# Nanobody variants against a phage head-closure protein

A binder at this site must cope with both signs of charge on one small surface. The target, a head-closure protein from unclassified Caudoviricetes, presents strands and loops in which aspartates and glutamates lie near arginines, with a few nonpolar side chains among them. All structures and binding outcomes here are computed predictions, and none has been measured.

Target sequence: MASIAKAAFDRAAKNINRVLGDSFTYTRYSDDSETPDIMITINRNKKVNDNFGNLIGYRNEASILKADLTDRPDPRDTFVNAEGQRWRVGEVTIENISKWYVDVQEV

Starting nanobody (VHH, 123 residues): QVQLQESGGGLVQPGGSLRLSCAASGFEFDLRGMNWVRQAPGEGREWVSSIRQSGDKKYYADSVKGRFTIARDNVKNTLYLLMDSLKSDDTAVYYCARTKRPVIGDLDALDSWGQGTQVTVSS

The two are predicted to dock like this:
């Protein structure tokens, strides 16, 4: 009874995690190395303001766990999911102890 | 519009050499892996070789290893296949194709194809 309920709960938690992110293959431009099965969350249409606070456009931001991608993301790195949706990495915008946040552009 | 145009095919004797080219346009060439695929008369398509974005990672089917060399020029947006020690079994139409997903040898992981160039190896 208890072990069945735990297994169902764990399955639900895994399903929630799969909905919150998508699985990508990450390719480094410098040496073409590939890291499969990285969960990446993309925040589309983030506002970009100039130094005076004026809206000048929108950008996409991806978050990537450092546990999944130990080395810093570099410009021209790419990642692609099973559906063929492909993104190019720009600059790291935010870095904390657990995650990289990077500008990305769909290509 | 993604465009891939192969050239350099022709008639060659066994043991000869040939260089194929594929001119690419309509996309950022250096952000995509590229591939050669061939189709012999009456047969399905066979993956031949793949090259990743920077040209550092190259992959070959067992049937062509040691004889074929894939290369790319990211300044000229051109893919190459240098074919040495050609055999009659290499007779085929050769296609260049762009990588959709980086899965080696999987034709479903390719998303754009050229028109092909004929290579004929005969004595």
């Amino acid at each position: 009874m208890a072990s069945i309920a735990k297994a169902a709960f764990d399955r639900a938690a895994k399903n929630i995690n799969r909905v919150l992110g998508d699985s990508f293959t990450y390719t480094r431009y410098s040496d073409d190395s590939e890291t499969p099965d990285i969960m990446i969350t993309i925040n589309r249409n983030k506002k970009v303001n100039d130094n005076f606070g004026n809206l000048i456009g929108y950008r996409n931001e991806a978050s990537i766990l450092k546990a999944d991608l130990t080395d810093r993301p570099d410009p021209r790195d790419t990642f692609v999911n099973a559906e063929g949706q492909r993104w190019r990495v720009g600059e790291v915008t935010i870095e904390n102890i657990s995650k990289w946040y990077v500008d990305v552009q769909e290509v | 519009q993604v465009q891939l145009q192969e050239s350099g095919g022709g008639l060659v004797q066994p043991g000869g050499s040939l260089r194929l080219s594929c001119a690419a346009s309509g996309f950022e060439f250096d952000l995509r892996g590229m591939n050669w695929v061939r189709q012999a008369p009456g047969e399905g398509r066979e993956w031949v070789s793949s090259i990743r974005q920077s040209g550092d990672k190259k992959y070959y089917a067992d049937s062509v290893k040691g004889r074929f060399t894939i290369a790319r020029d990211n300044v000229k947006n051109t893919l190459y296949l240098l074919m040495d020690s050609l055999k009659s079994d290499d007779t085929a139409v050769y296609y260049c194709a762009r990588t959709k997903r980086p899965v080696i040898g999987d034709l479903d992981a390719l998303d754009s194809w050229g028109q092909g160039t004929q290579v004929t190896v005969s004595s």

Each candidate carries one mutation in the nanobody and is compared with the parent sequence, meaning the best design up to that point. Numbering is sequential along each chain and follows no antibody scheme.

## D56S

The predicted grip of the D56S variant on the target tightens. The starting design has no reliable placement, whereas S56, in CDR2, hydrogen-bonds to the backbone of target D31 and, through both side chain and backbone, to target D32. An aspartate here is probably repelled by these acidic neighbours, to which serine can donate hydrogen bonds. D56S enters the parent sequence.

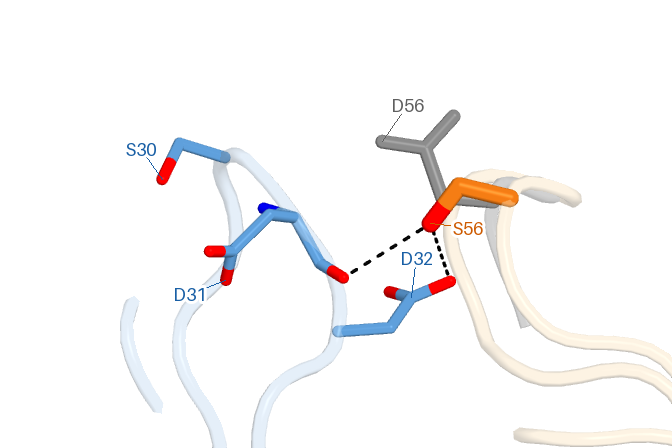
D56S beside target S30, D31 and D32, with the old side chain in gray, the new one in orange and target residues in blue. These views use one predicted model apiece and draw its polar contacts as dashes; only those that persist from model to model count as bonds in the text.

## S56T

Introducing S56T is expected to leave binding about the same. Threonine keeps the backbone hydrogen bond to target D32 and rests against D31, but lacks serine's side-chain hydrogen bonds. Either small, neutral residue appears to suit this acidic patch. The parent sequence keeps S56.

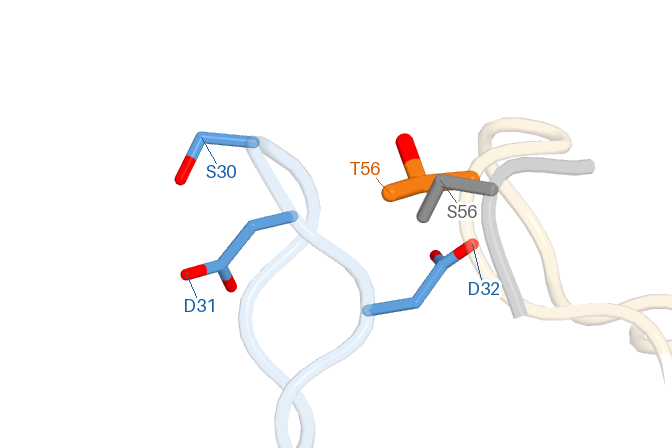
S56T with target S30, D31 and D32.

## T99S

With T99S, the modelled complex seems more loosely bound. T99, in CDR3, only grazes target R86, yet the serine candidate cannot be placed reliably. So light a contact does not explain the loss, though threonine's methyl group may help shape the loop. T99 stays.

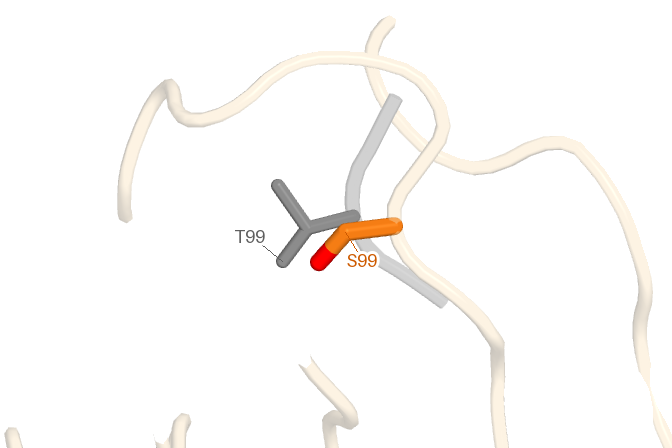
T99S, with no target residue near enough to be drawn.

## E28D

The E28D variant, modelled with the target, is seemingly no different as a binder. E28, in CDR1, forms salt bridges with target R76 and R88, while the shorter aspartate makes no lasting contact. The bridges may be worth little, or new contacts, such as binder Q53 against target Y29, may offset them. E28 is retained.

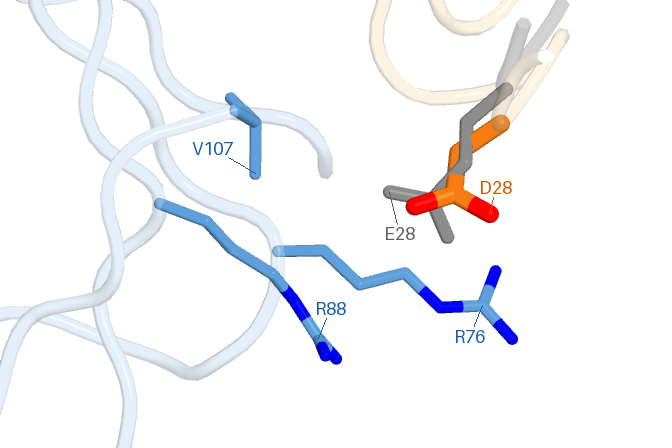
E28D with target R76, R88 and V107.

## K100L

The computed grip of the K100L variant neither tightens nor loosens. At this CDR3 position, both residues lie against target G84 and hydrogen-bond through their backbone to target R86. Neither contact requires a charge, which probably explains the tolerance. K100 remains.

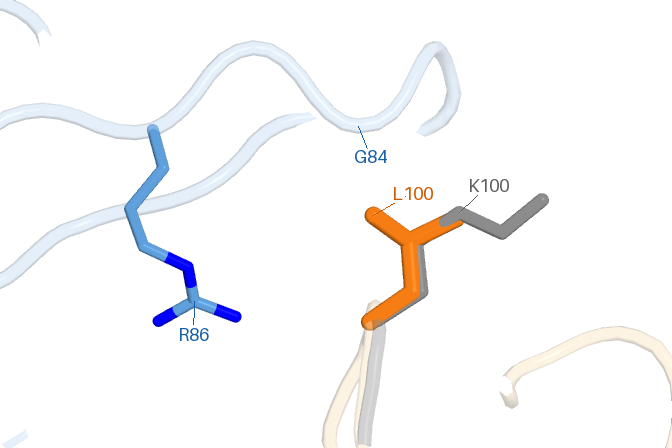
K100L near target G84 and R86.

## L31K

Introducing L31K is predicted to lower binding sharply. L31, in CDR1, nestles against target Y29, R76 and R88, and the lysine candidate has no dependable binding mode. A positive charge between these arginines is probably costly, so leucine stays.

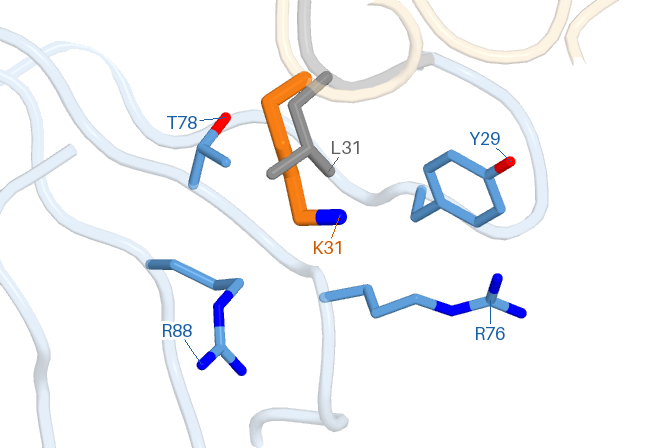
L31K among target Y29, R76, T78 and R88.

## R32E

With R32E, the computed complex seems far more loosely bound. Binder R32, in CDR1, leans on target R86 despite their like charges. Glutamate might look like the natural partner, but the candidate finds no convincing position on the target. Packing may matter more than charge here, and the mutation is dropped.

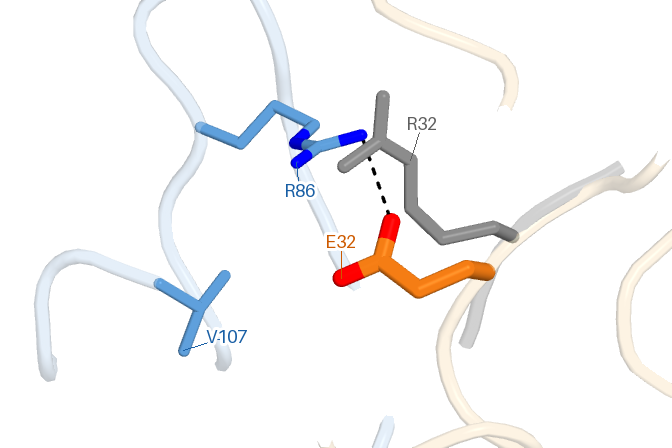
R32E with target R86 and V107.

## L31R

Modelled with the target, the L31R variant is seemingly a much weaker binder. Leucine's contacts with target Y29, R76 and R88 give way to an uncertain placement. As with lysine, repulsion from the target's arginines is a likely cause. L31 is kept.

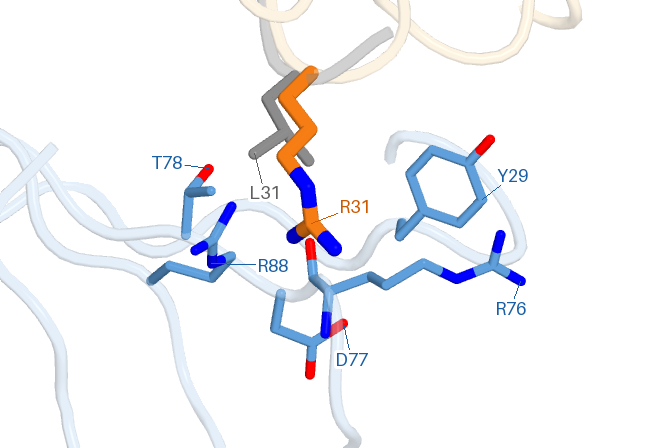
L31R among target Y29, R76, D77, T78 and R88.

## L31Q

The predicted grip of the L31Q variant loosens. This candidate also lacks a well-defined complex, though it falls less far than those with lysine or arginine. Because glutamine is neutral, the series suggests that losing leucine's nonpolar contact is harmful in itself and that positive charge adds to the harm. Leucine again stays.

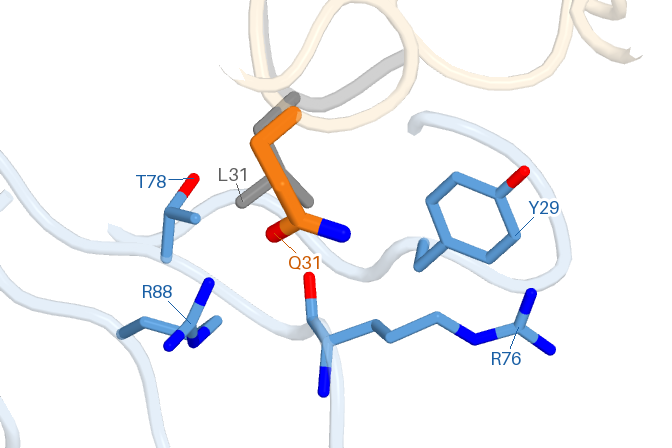
L31Q with target Y29, R76, T78 and R88.

## R52H

Introducing R52H is expected to lower binding greatly. R52, in CDR2, stretches along target D32 and E34 and forms a salt bridge with E34. With histidine, no trustworthy arrangement emerges, perhaps because a short, rigid ring cannot follow the same path along the strand. The parent sequence is unchanged.

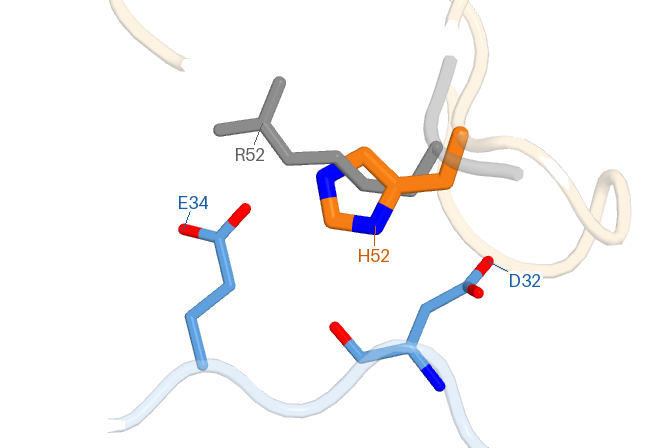
R52H beside target D32 and E34.

## R101E

With R101E, the modelled complex seems much more loosely bound. R101, in CDR3, touches target A82 and hydrogen-bonds to its backbone, while the glutamate candidate has no settled placement. A carboxylate cannot donate such a bond and may also be repelled by target E83. R101 is retained.

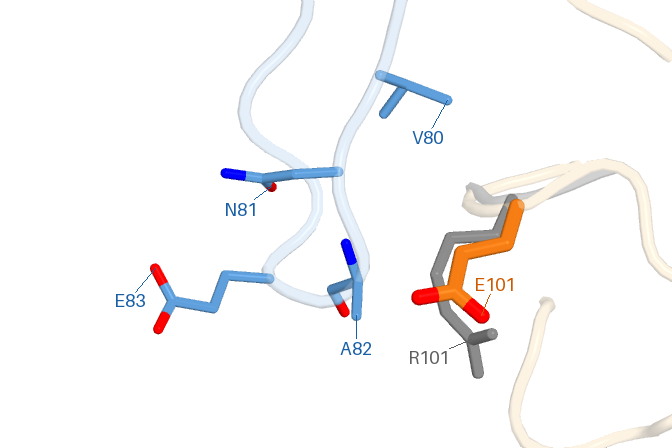
R101E near target V80, N81, A82 and E83.

## R52M

The R52M variant, modelled in complex with the target, is seemingly a stronger binder. Methionine still lies along target D32 and E34 but gives up the salt bridge. Binder S56 trades its side-chain hydrogen bonds for close contact with target D31 and D32, and binder L31 shifts from target Y29 to T78. Taken with the histidine result, this suggests that a long, flexible chain matters more here than charge. R52M joins D56S in the parent sequence.

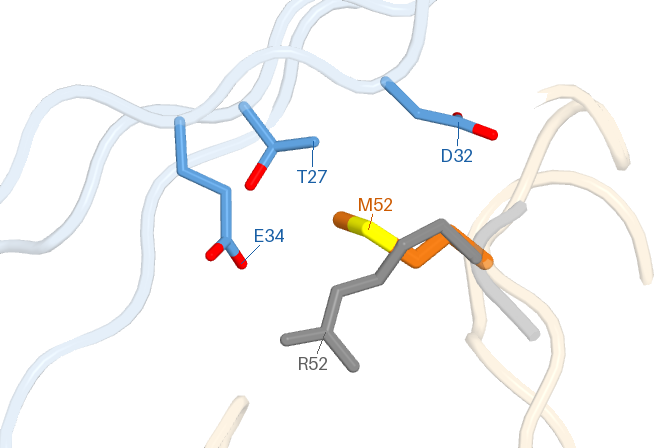
R52M with target T27, D32 and E34.

## K57W

The computed grip of the K57W variant loosens drastically. K57, in CDR2, sits against target D32 and hydrogen-bonds to it through the backbone, whereas the tryptophan candidate cannot be positioned with confidence. Added bulk or the loss of positive charge beside an acidic patch could be responsible, and this mutation does not separate the two. K57 stays.

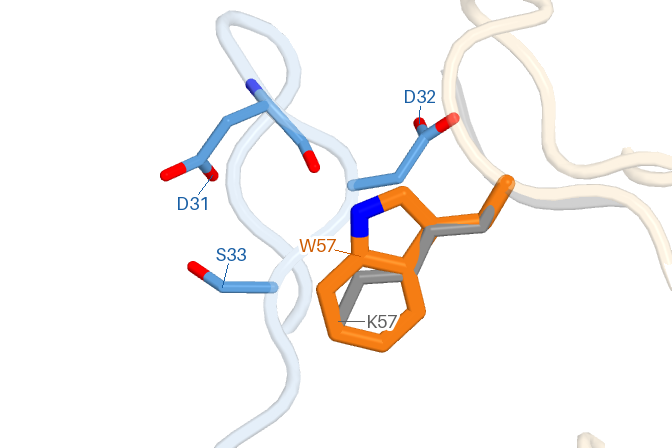
K57W laid onto the parent's pose, with target D31, D32 and S33.

## R32D

Introducing R32D is predicted to lower binding steeply. Aspartate does form a salt bridge with target R86, in place of arginine's packing, and binder L31 gains a backbone hydrogen bond to R86. However, L31 loses touch with target R76 and T78, and binder Q53 loses its hydrogen bond to T78. The charge pair apparently cannot pay for the lost contacts, and the mutation is dropped.

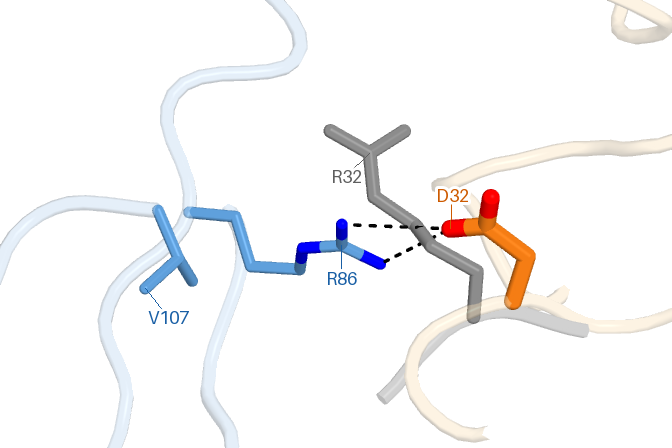
R32D beside target R86 and V107.

## S54G

With S54G, the modelled complex seems just as tightly bound. Glycine loses serine's side-chain hydrogen bond to target D32 but keeps the backbone one, and binder Q53 gains contact with target T27. This CDR2 position appears to work mainly through its backbone. S54 remains.

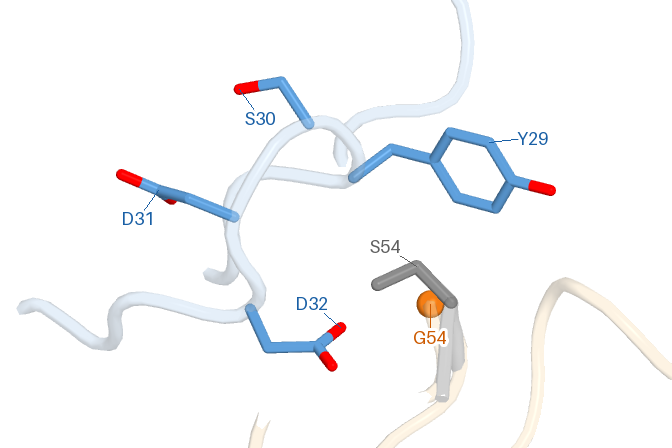
S54G with target Y29, S30, D31 and D32.

## R32F

Modelled with the target, the R32F variant is seemingly a far stronger binder. Phenylalanine keeps the contact with target R86 without the like charge, and binder L31 and T99 both gain backbone hydrogen bonds to R86. An aromatic ring can lie against arginine in a cation–π interaction, a plausible reason why it fares so much better than either acid. R32F enters the parent sequence.

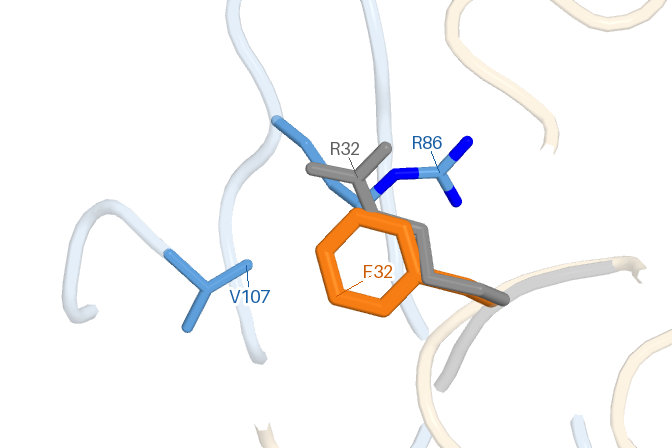
R32F near target R86 and V107.

## F32V

The predicted grip of the F32V variant loosens greatly. Valine still touches target R86, but binder L31 loses its backbone hydrogen bond to that residue. Contacts with target Y29 also rearrange, with gains at binder D30 and L31 and losses at Q53 and S54. Nonpolar character alone seems insufficient without the ring's broad face, so F32 stays.

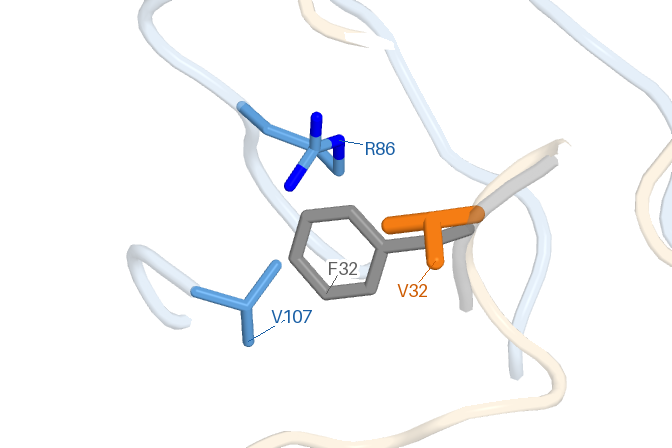
F32V with target R86 and V107.

## D56S, R52M and R32F together

The best design overall carries these three mutations. It is predicted to bind far better than the starting nanobody, and its interface is modelled with confidence.

Final sequence: QVQLQESGGGLVQPGGSLRLSCAASGFEFDLFGMNWVRQAPGEGREWVSSIMQSGSKKYYADSVKGRFTIARDNVKNTLYLLMDSLKSDDTAVYYCARTKRPVIGDLDALDSWGQGTQVTVSS

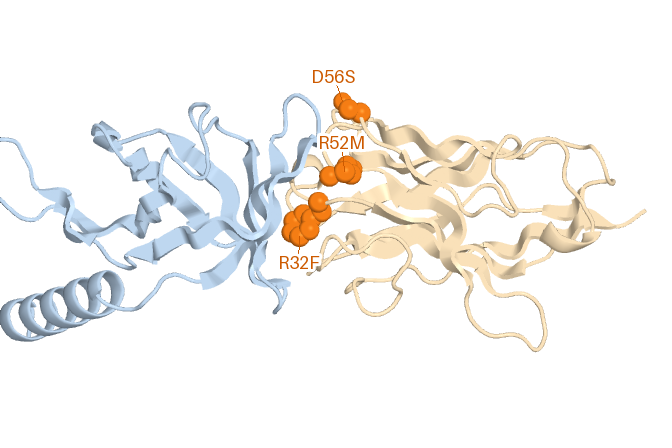
The whole final complex, with the target in pale blue, the binder in pale orange and the side chains that differ from the start as orange spheres.

## What this target wants from a binder

At the target's arginines, the predictions favor nonpolar side chains at CDR1 positions 31 and 32. Binder L31 fits against target T78, R88 and V107, and F32 offers an aromatic face to target R86, which is also held by backbone hydrogen bonds from binder L31, T99 and K100. Binder D30 and E28 pair with target R76 and R88 respectively, although the E28 bridge appears dispensable.

Along the target's acidic D31, D32 and E34, the predictions favor a close approach by CDR2, whose backbone from Q53 to K57 hydrogen-bonds to D32. The preferred side chains are a flexible methionine at 52, a small neutral residue at 56 and lysine at 57. In CDR3, threonine at 99 and arginine at 101, which meets target A82, are worth keeping, while P102 covers target T25 and V80. Glycine at 54 and leucine at 100 are tolerated.

The predictions argue against polar or positive side chains at binder position 31, acids at 32, 56 and 101, valine at 32, histidine at 52, tryptophan at 57 and serine at 99. At positions 32 and 52, they favor a well-fitted neutral side chain over one that makes a salt bridge.